Mutating an antibody against an archaeal cyclophilin-like protein

The target is a cyclophilin TM1367-like domain-containing protein from Archaea, possibly just one domain of it: MNSDAGLVPITIELFSIGQINGHIIRYIAPHSADAIIDKIPFVLRGRFNFGPKKYWTLLGLGIHKGPNSKSRKHVERGDIVYNPKTDELIIVIENVEMPNKVNLIGKVSSNLELLLEAKNGLNTKILKKH

The starting antibody Fv, with its heavy and light chains each numbered sequentially: VH: QVQLQESGAEVMKPGASVKISCKATGYSIIHFNMEWMKQRPGGGLEYIGEINAVVGKPYYNEKFKGKATFTADTSSNTAYMQLSSLTSEDSAVYYCARLSEDESYWGQGTTLTVSS VL: DIELTQSPATLSVTPGDSVSLSCRASQSVGEELHWYQQKSHEPPRLLIKYFTELASGIPSRFSGSGSGTDFTLSINSVETEDFGMYFCGQDYGYTYTFGGGTKLEIK

The predicted pose of the binder on its target:
Amino acid sequence: MNSDAGLVPITIELFSIGQINGHIIRYIAPHSADAIIDKIPFVLRGRFNFGPKKYWTLLGLGIHKGPNSKSRKHVERGDIVYNPKTDELIIVIENVEMPNKVNLIGKVSSNLELLLEAKNGLNTKILKKH
Amino acid sequence: QVQLQESGAEVMKPGASVKISCKATGYSIIHFNMEWMKQRPGGGLEYIGEINAVVGKPYYNEKFKGKATFTADTSSNTAYMQLSSLTSEDSAVYYCARLSEDESYWGQGTTLTVSS
Amino acid sequence: DIELTQSPATLSVTPGDSVSLSCRASQSVGEELHWYQQKSHEPPRLLIKYFTELASGIPSRFSGSGSGTDFTLSINSVETEDFGMYFCGQDYGYTYTFGGGTKLEIK
């Protein structure tokens, strides 16, 4: 079926709130992306950055992968990134410069605005979409 | 309207085990992790650990590994902490909590007295 | 683990006095420093989140300040209901730690 095996559709479930749709991009940071795909499904607690809500961070991912030549500090609304320094998965709400270089591993496709209803500590589930 | 209701005070002998319950109302324990705290006489608070009720995965502070065991029952919306091999050092008030950076909710506390 | 050291251990004041309570972290906790009040036989109550932001329903006589490793809770014109224990707590890592507390008592 799947005409682009480099894109893995996912759902990001915000418990009590709803579901965000997106995909993992396997070919930009393949070691991080494939390690994340191998862990799906998982549930981690999330939290916002301090100050204005720019991104939602899922804590304790547990893949411990490093940066690569495409790692960047500038991230844009809808990016799904892996932070190799902290071993965390991050969903970007608004354009921002990260404190360190991160690996782009996916994009949100719809319902990103639901994150603004979340509270710090909320369990967040990542699922493959079939 | 979030409330955490703990089980009542316990008086136990050394070497026994005790199980403290924490029933949540106003939210589901699958939405947020449940934390457990110990407070000794004199006011010091210690983080015991937490449980993710979705997967039943606990995290324990190193100091409490082998002492505390967390479980959760999502059908009754209740978290549990068992303390084993009790000594007088375990005499304290124990809290369950849902600690959010925007909010904090605490149970009323469970007083445990371990005496010979 | 990150250690939080509170000082003084006890602060004896008269209602109407202004006071400052100190919390020092063994390493930077960024913005993840919170203050709690605990009255006798009650669970802790969140006073200040992110070292400066008043929690809901907390009077404006309470304020927080600091940076990195040094944090201060200030109470302007202490009222009789303010006496009790005060704790700082941090969750910068994946674990929580708390200071030993400052007892605010009537002189």

All structures and binding outcomes here are computed predictions, and none has been measured.

Q: Heavy D102, in CDR-H3, only grazes target K119 and N120. What does D102E do?

A: The variant underperforms in silico, so the starting design remains the reference. It cannot be docked with confidence. Glutamate keeps the charge but adds a carbon, which suggests that length matters here, though such faint original contacts explain little.

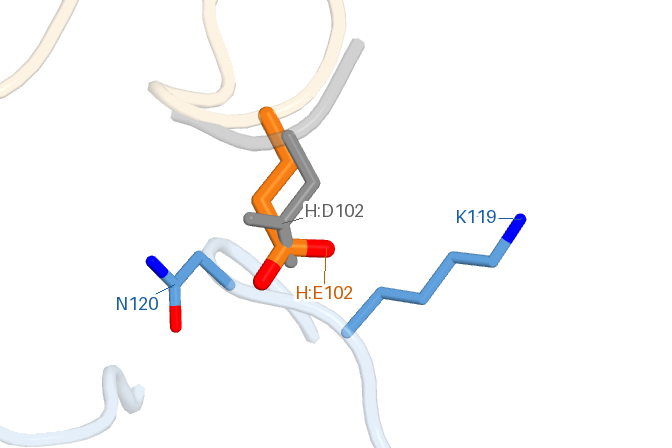
Heavy D102E near target K119 and N120, with the old side chain in gray, the new one in orange and target residues in blue. Here and below, any dashes link polar atoms that lie close in one sampled model; a bond that most other predictions lack is treated as absent in the text.

Q: Heavy H31, in CDR-H1, rests against target F15 and S16 and shares a backbone-to-backbone hydrogen bond with target N123. How does H31D fare?

A: Predicted affinity falls, and the reference stands. No reliable binding geometry emerges. Aspartate probably suits this spot poorly because it replaces a ring with a small, charged group beside a hydrophobic phenylalanine.

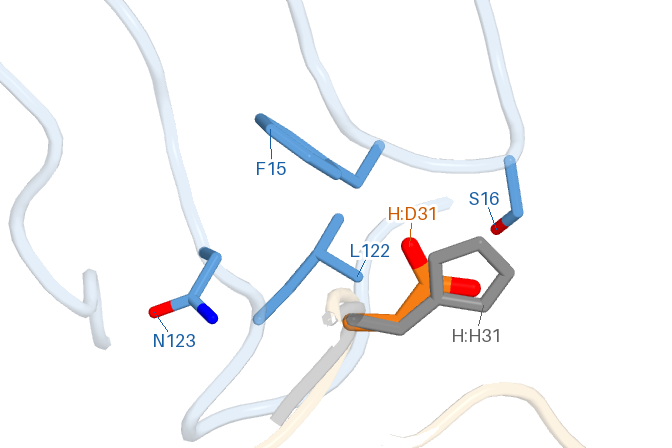
Heavy H31D overlaid on the reference pose, with target F15, S16, L122 and N123.

Q: Light E31, in CDR-L1, lies against target F50. What happens with E31Y?

A: This is a far better predicted binder, and it becomes the reference. Tyrosine meets the same F50, and an aromatic ring is likely a better partner for it than a carboxylate, which is costly to shield from water. Elsewhere, heavy N52 gains a hydrogen bond to target N123, while light D91 loses its backbone hydrogen bond to target R47.

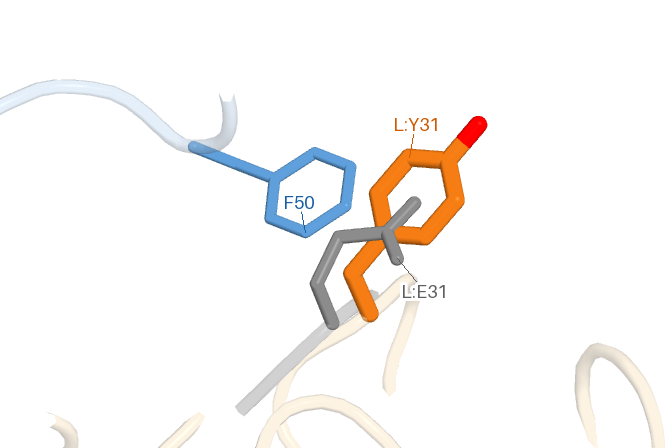
Light E31Y beside target F50.

Q: Heavy F32, in CDR-H1, sits against target K119, G121 and L122. What comes of F32A?

A: The mutation is predicted to destabilize the complex greatly and is dropped. The variant's placement is uncertain. Glycine has no side chain, so a ring can lie close to the target backbone there, and alanine's methyl presumably leaves that surface uncovered.

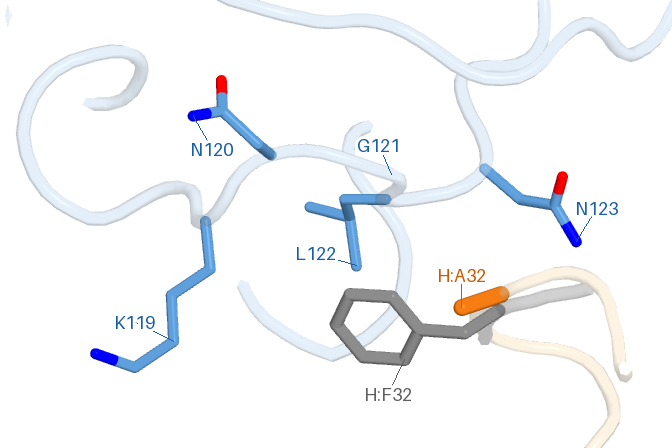
Heavy F32A overlaid on the reference pose, with target K119 through N123.

Q: Heavy N33, in CDR-H1, brushes target R45 and N123, while heavy V54, in CDR-H2, contacts target F15 and V43. How do N33W and V54M do together?

A: Predicted affinity is much lower, and neither is kept. There is no trustworthy pose to inspect. Both side chains grow, so crowding is plausible, but either mutation could be responsible.

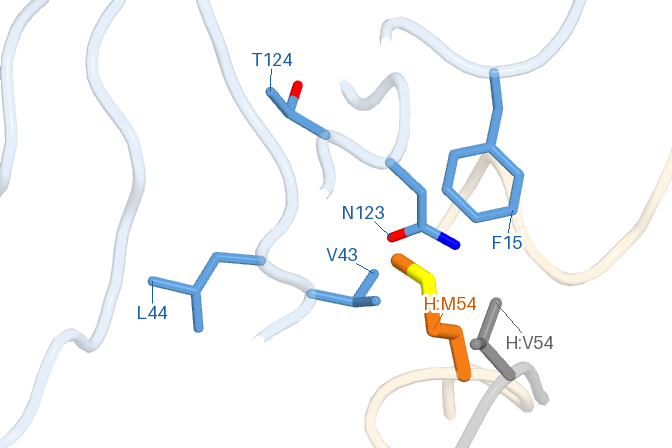
Heavy V54M overlaid on the reference pose, with target F15, V43, L44, N123 and T124.

Q: In the current reference, heavy D102 hydrogen-bonds to target N120. What is the effect of D102S?

A: It underperforms by a wide margin in silico, leaving the reference unchanged. Again the antibody finds no convincing position. Serine is shorter and neutral, while the earlier glutamate is charged but longer, so the site may need both the reach and the carboxylate of aspartate.

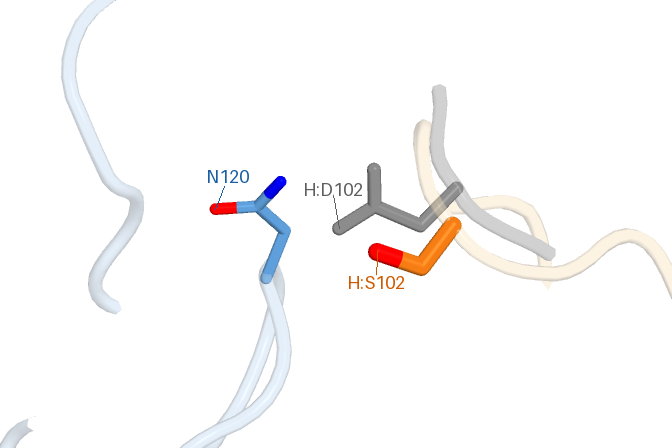
Heavy D102S overlaid on the reference pose, with target N120.

Q: In CDR-H2, heavy N52 hydrogen-bonds to target N123, and heavy V54 touches target F15 and V43. What about N52L with V54I?

A: The pair makes a much poorer predicted binder and is set aside. Its docking is unresolved. Leucine cannot make the side-chain hydrogen bond, and isoleucine adds bulk, but these possible costs cannot be separated.

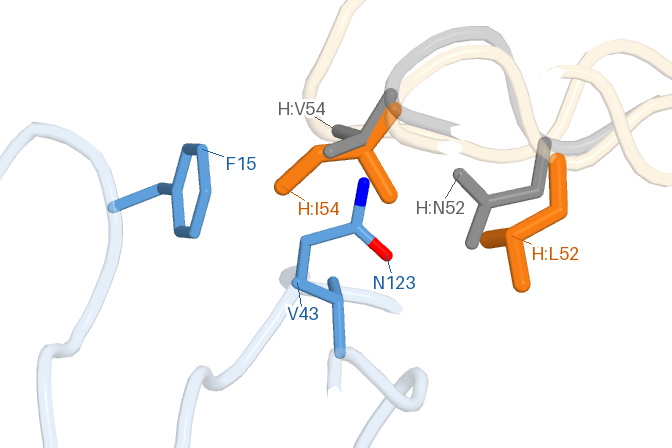
Heavy N52L and V54I overlaid on the reference pose, with target F15, V43 and N123.

Q: Heavy H31 still contacts target F15, S16 and N123, while light E32, in CDR-L1, has no consistent partner. What do heavy H31F and light E32Y bring?

A: Predicted affinity rises sharply, and both pass into the new reference. Heavy F31 preserves histidine's contacts, including the backbone bond, and light Y32 lies against target R47. Light D91 gains a salt bridge to R47, and heavy N33 settles against target R45, although heavy V54 leaves target V43.

Phenylalanine plausibly suits target F15 as a more hydrophobic ring, consistent with the aspartate result, and tyrosine offers arginine a broad face. Neither mutation is tested alone, so the credit belongs to the pair.

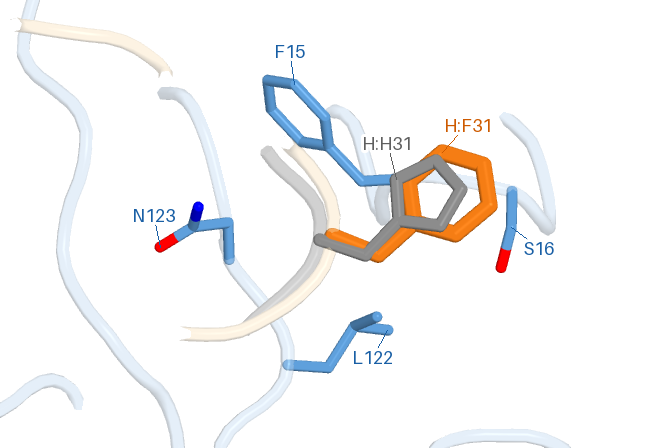
Heavy H31F with target F15, S16, L122 and N123.

Q: Heavy S100, in CDR-H3, touches target N120. How does S100I compare?

A: Predicted affinity is about level, so serine stays. Isoleucine reaches target G121 as well as N120, but heavy E101 loses its salt bridge to target R47, and heavy D102 loses its hydrogen bonding to N120. The added packing may simply offset the lost polar contacts.

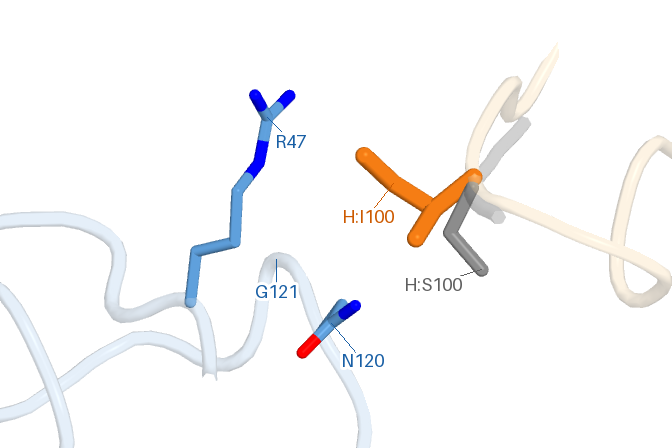
Heavy S100I with target R47, N120 and G121.

Q: Heavy N33 leans on target R45, and light Y32 on target R47. What follows from heavy N33Q plus light Y32Q?

A: The variant roughly ties the reference in silico and is not adopted. Each glutamine keeps its arginine partner, and heavy V54 regains target V43. Light position 32 may therefore need reach more than an aromatic ring, although the two mutations could be masking each other.

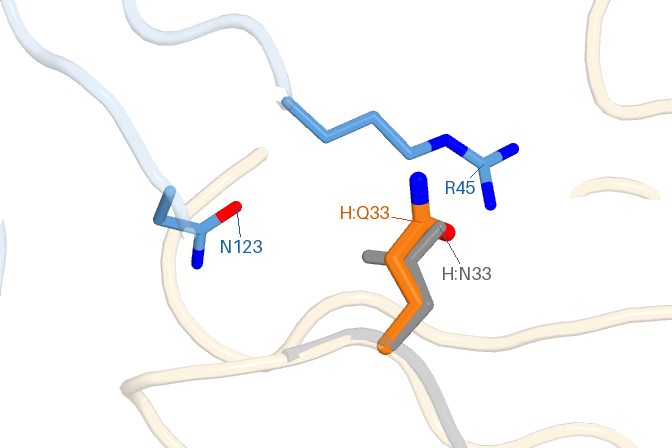
Heavy N33Q with target R45 and N123.

Q: Light Y32 lies along target R47, which light Y92, in CDR-L3, only skims. How do Y32V and Y92W perform?

A: Together they are predicted to destabilize the complex severely, and the reference holds. Both new residues make only marginal contact with R47. The light D91 salt bridge to it disappears, as does the heavy D102 hydrogen bond to target N120. Valine may be too short to support the arginine as tyrosine or glutamine can, but the tryptophan could also be at fault.

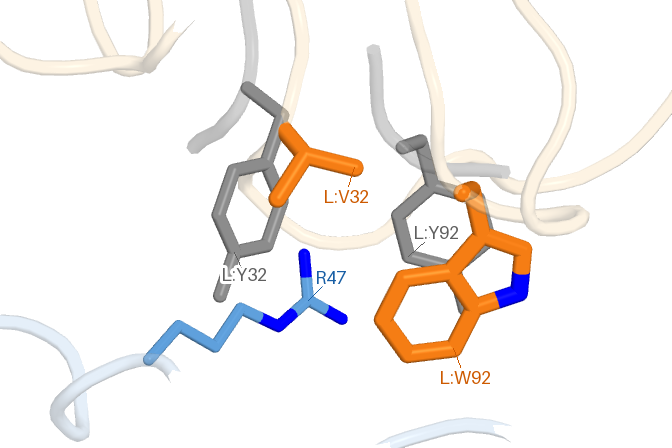
Light Y32V and Y92W near target R47.

Q: Heavy I30, in CDR-H1, touches target F15 and hydrogen-bonds through its backbone to target N123. What does I30L yield?

A: Predicted affinity is essentially unchanged, and isoleucine remains. Leucine keeps the backbone bond but gives up F15, suggesting that this side-chain contact contributes little.

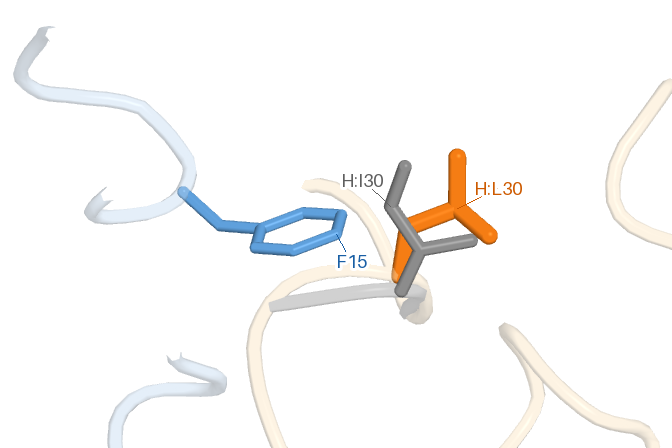
Heavy I30L near target F15.

Q: Light D91, in CDR-L3, forms a salt bridge with target R47. Where does D91Y lead?

A: It is a comparable predicted binder, so the reference keeps aspartate. Tyrosine hydrogen-bonds to target R45 instead, while light Y92 moves against R47 and hydrogen-bonds to it. Light Y94 loses contact with target L59. The rearranged contacts seem to compensate for the missing salt bridge.

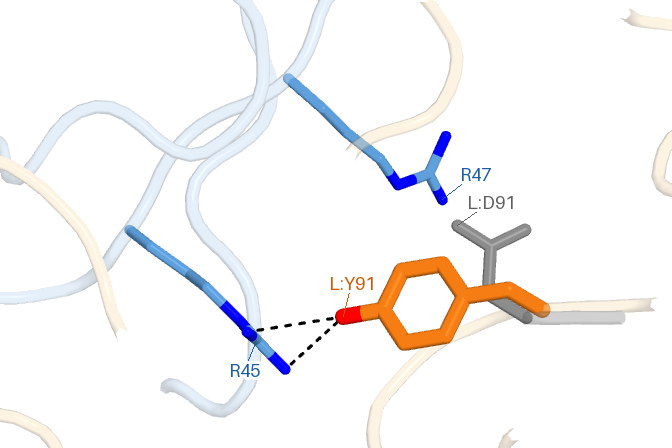
Light D91Y with target R45 and R47.

Q: Heavy I30 contacts target F15 and N123, and heavy N52 hydrogen-bonds to that same N123. What results from I30T with N52Q?

A: The variant outperforms the reference in silico and replaces it. Heavy T30 retains only the backbone bond to N123. Heavy Q52 keeps its N123 bond while also touching target V43 and hydrogen-bonding to its backbone. Heavy E101 gains packing against target N120, and light Y94 a hydrogen bond to the target G46 backbone. Glutamine's longer reach is an appealing explanation, but threonine's share is unknown.

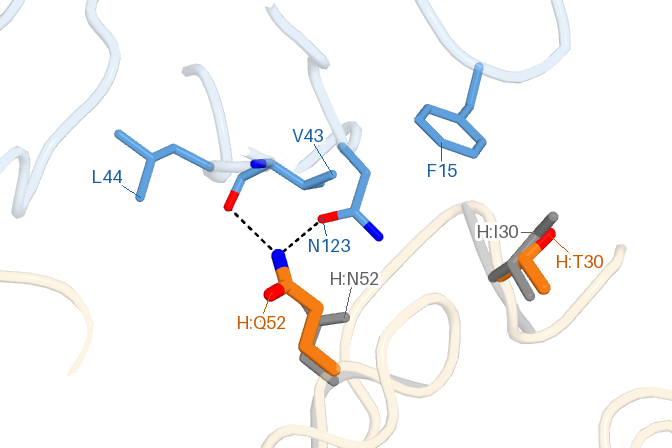
Heavy I30T and N52Q with target F15, V43, L44 and N123.

The best design overall carries heavy I30T, H31F and N52Q with light E31Y and E32Y. It has a confidently modelled interface and much higher predicted affinity than the start.

Its sequence: VH: QVQLQESGAEVMKPGASVKISCKATGYSITFFNMEWMKQRPGGGLEYIGEIQAVVGKPYYNEKFKGKATFTADTSSNTAYMQLSSLTSEDSAVYYCARLSEDESYWGQGTTLTVSS VL: DIELTQSPATLSVTPGDSVSLSCRASQSVGYYLHWYQQKSHEPPRLLIKYFTELASGIPSRFSGSGSGTDFTLSINSVETEDFGMYFCGQDYGYTYTFGGGTKLEIK

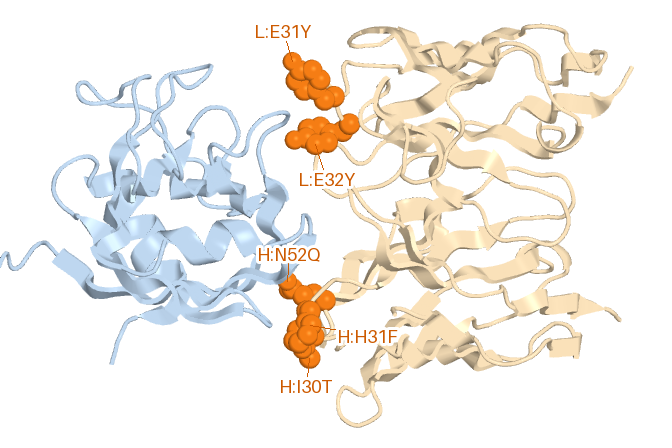
The final complex, with the target in pale blue, the antibody in pale orange and the mutated side chains as orange spheres.

So what does this target want? The predictions favor aromatic rings on its exposed nonpolar patches: light Y31 on target F50, heavy F32 across target K119, G121 and L122, and probably heavy F31 on target F15. Light Y31 and heavy F32 have the firmest support, each from a single mutation.

Around the target's basic residues, the favored design places acids: heavy E35 and E50 at R45, heavy E101 and light D91 at R47, and heavy E103 at K119. Of these, only D91 is mutated, and it proves replaceable by tyrosine. Polar side chains appear to need the right reach, with aspartate at heavy 102 for target N120, an amide at heavy 52 for target V43 and N123, and tyrosine or glutamine at light 32 for target R47. Heavy 30 and 100 look more forgiving.

The predictions argue against aspartate at heavy 31, alanine at heavy 32, and glutamate or serine at heavy 102. With less certainty, since they appear only in pairs, they also disfavor tryptophan at heavy 33 or light 92, leucine at heavy 52, larger residues at heavy 54, and valine at light 32.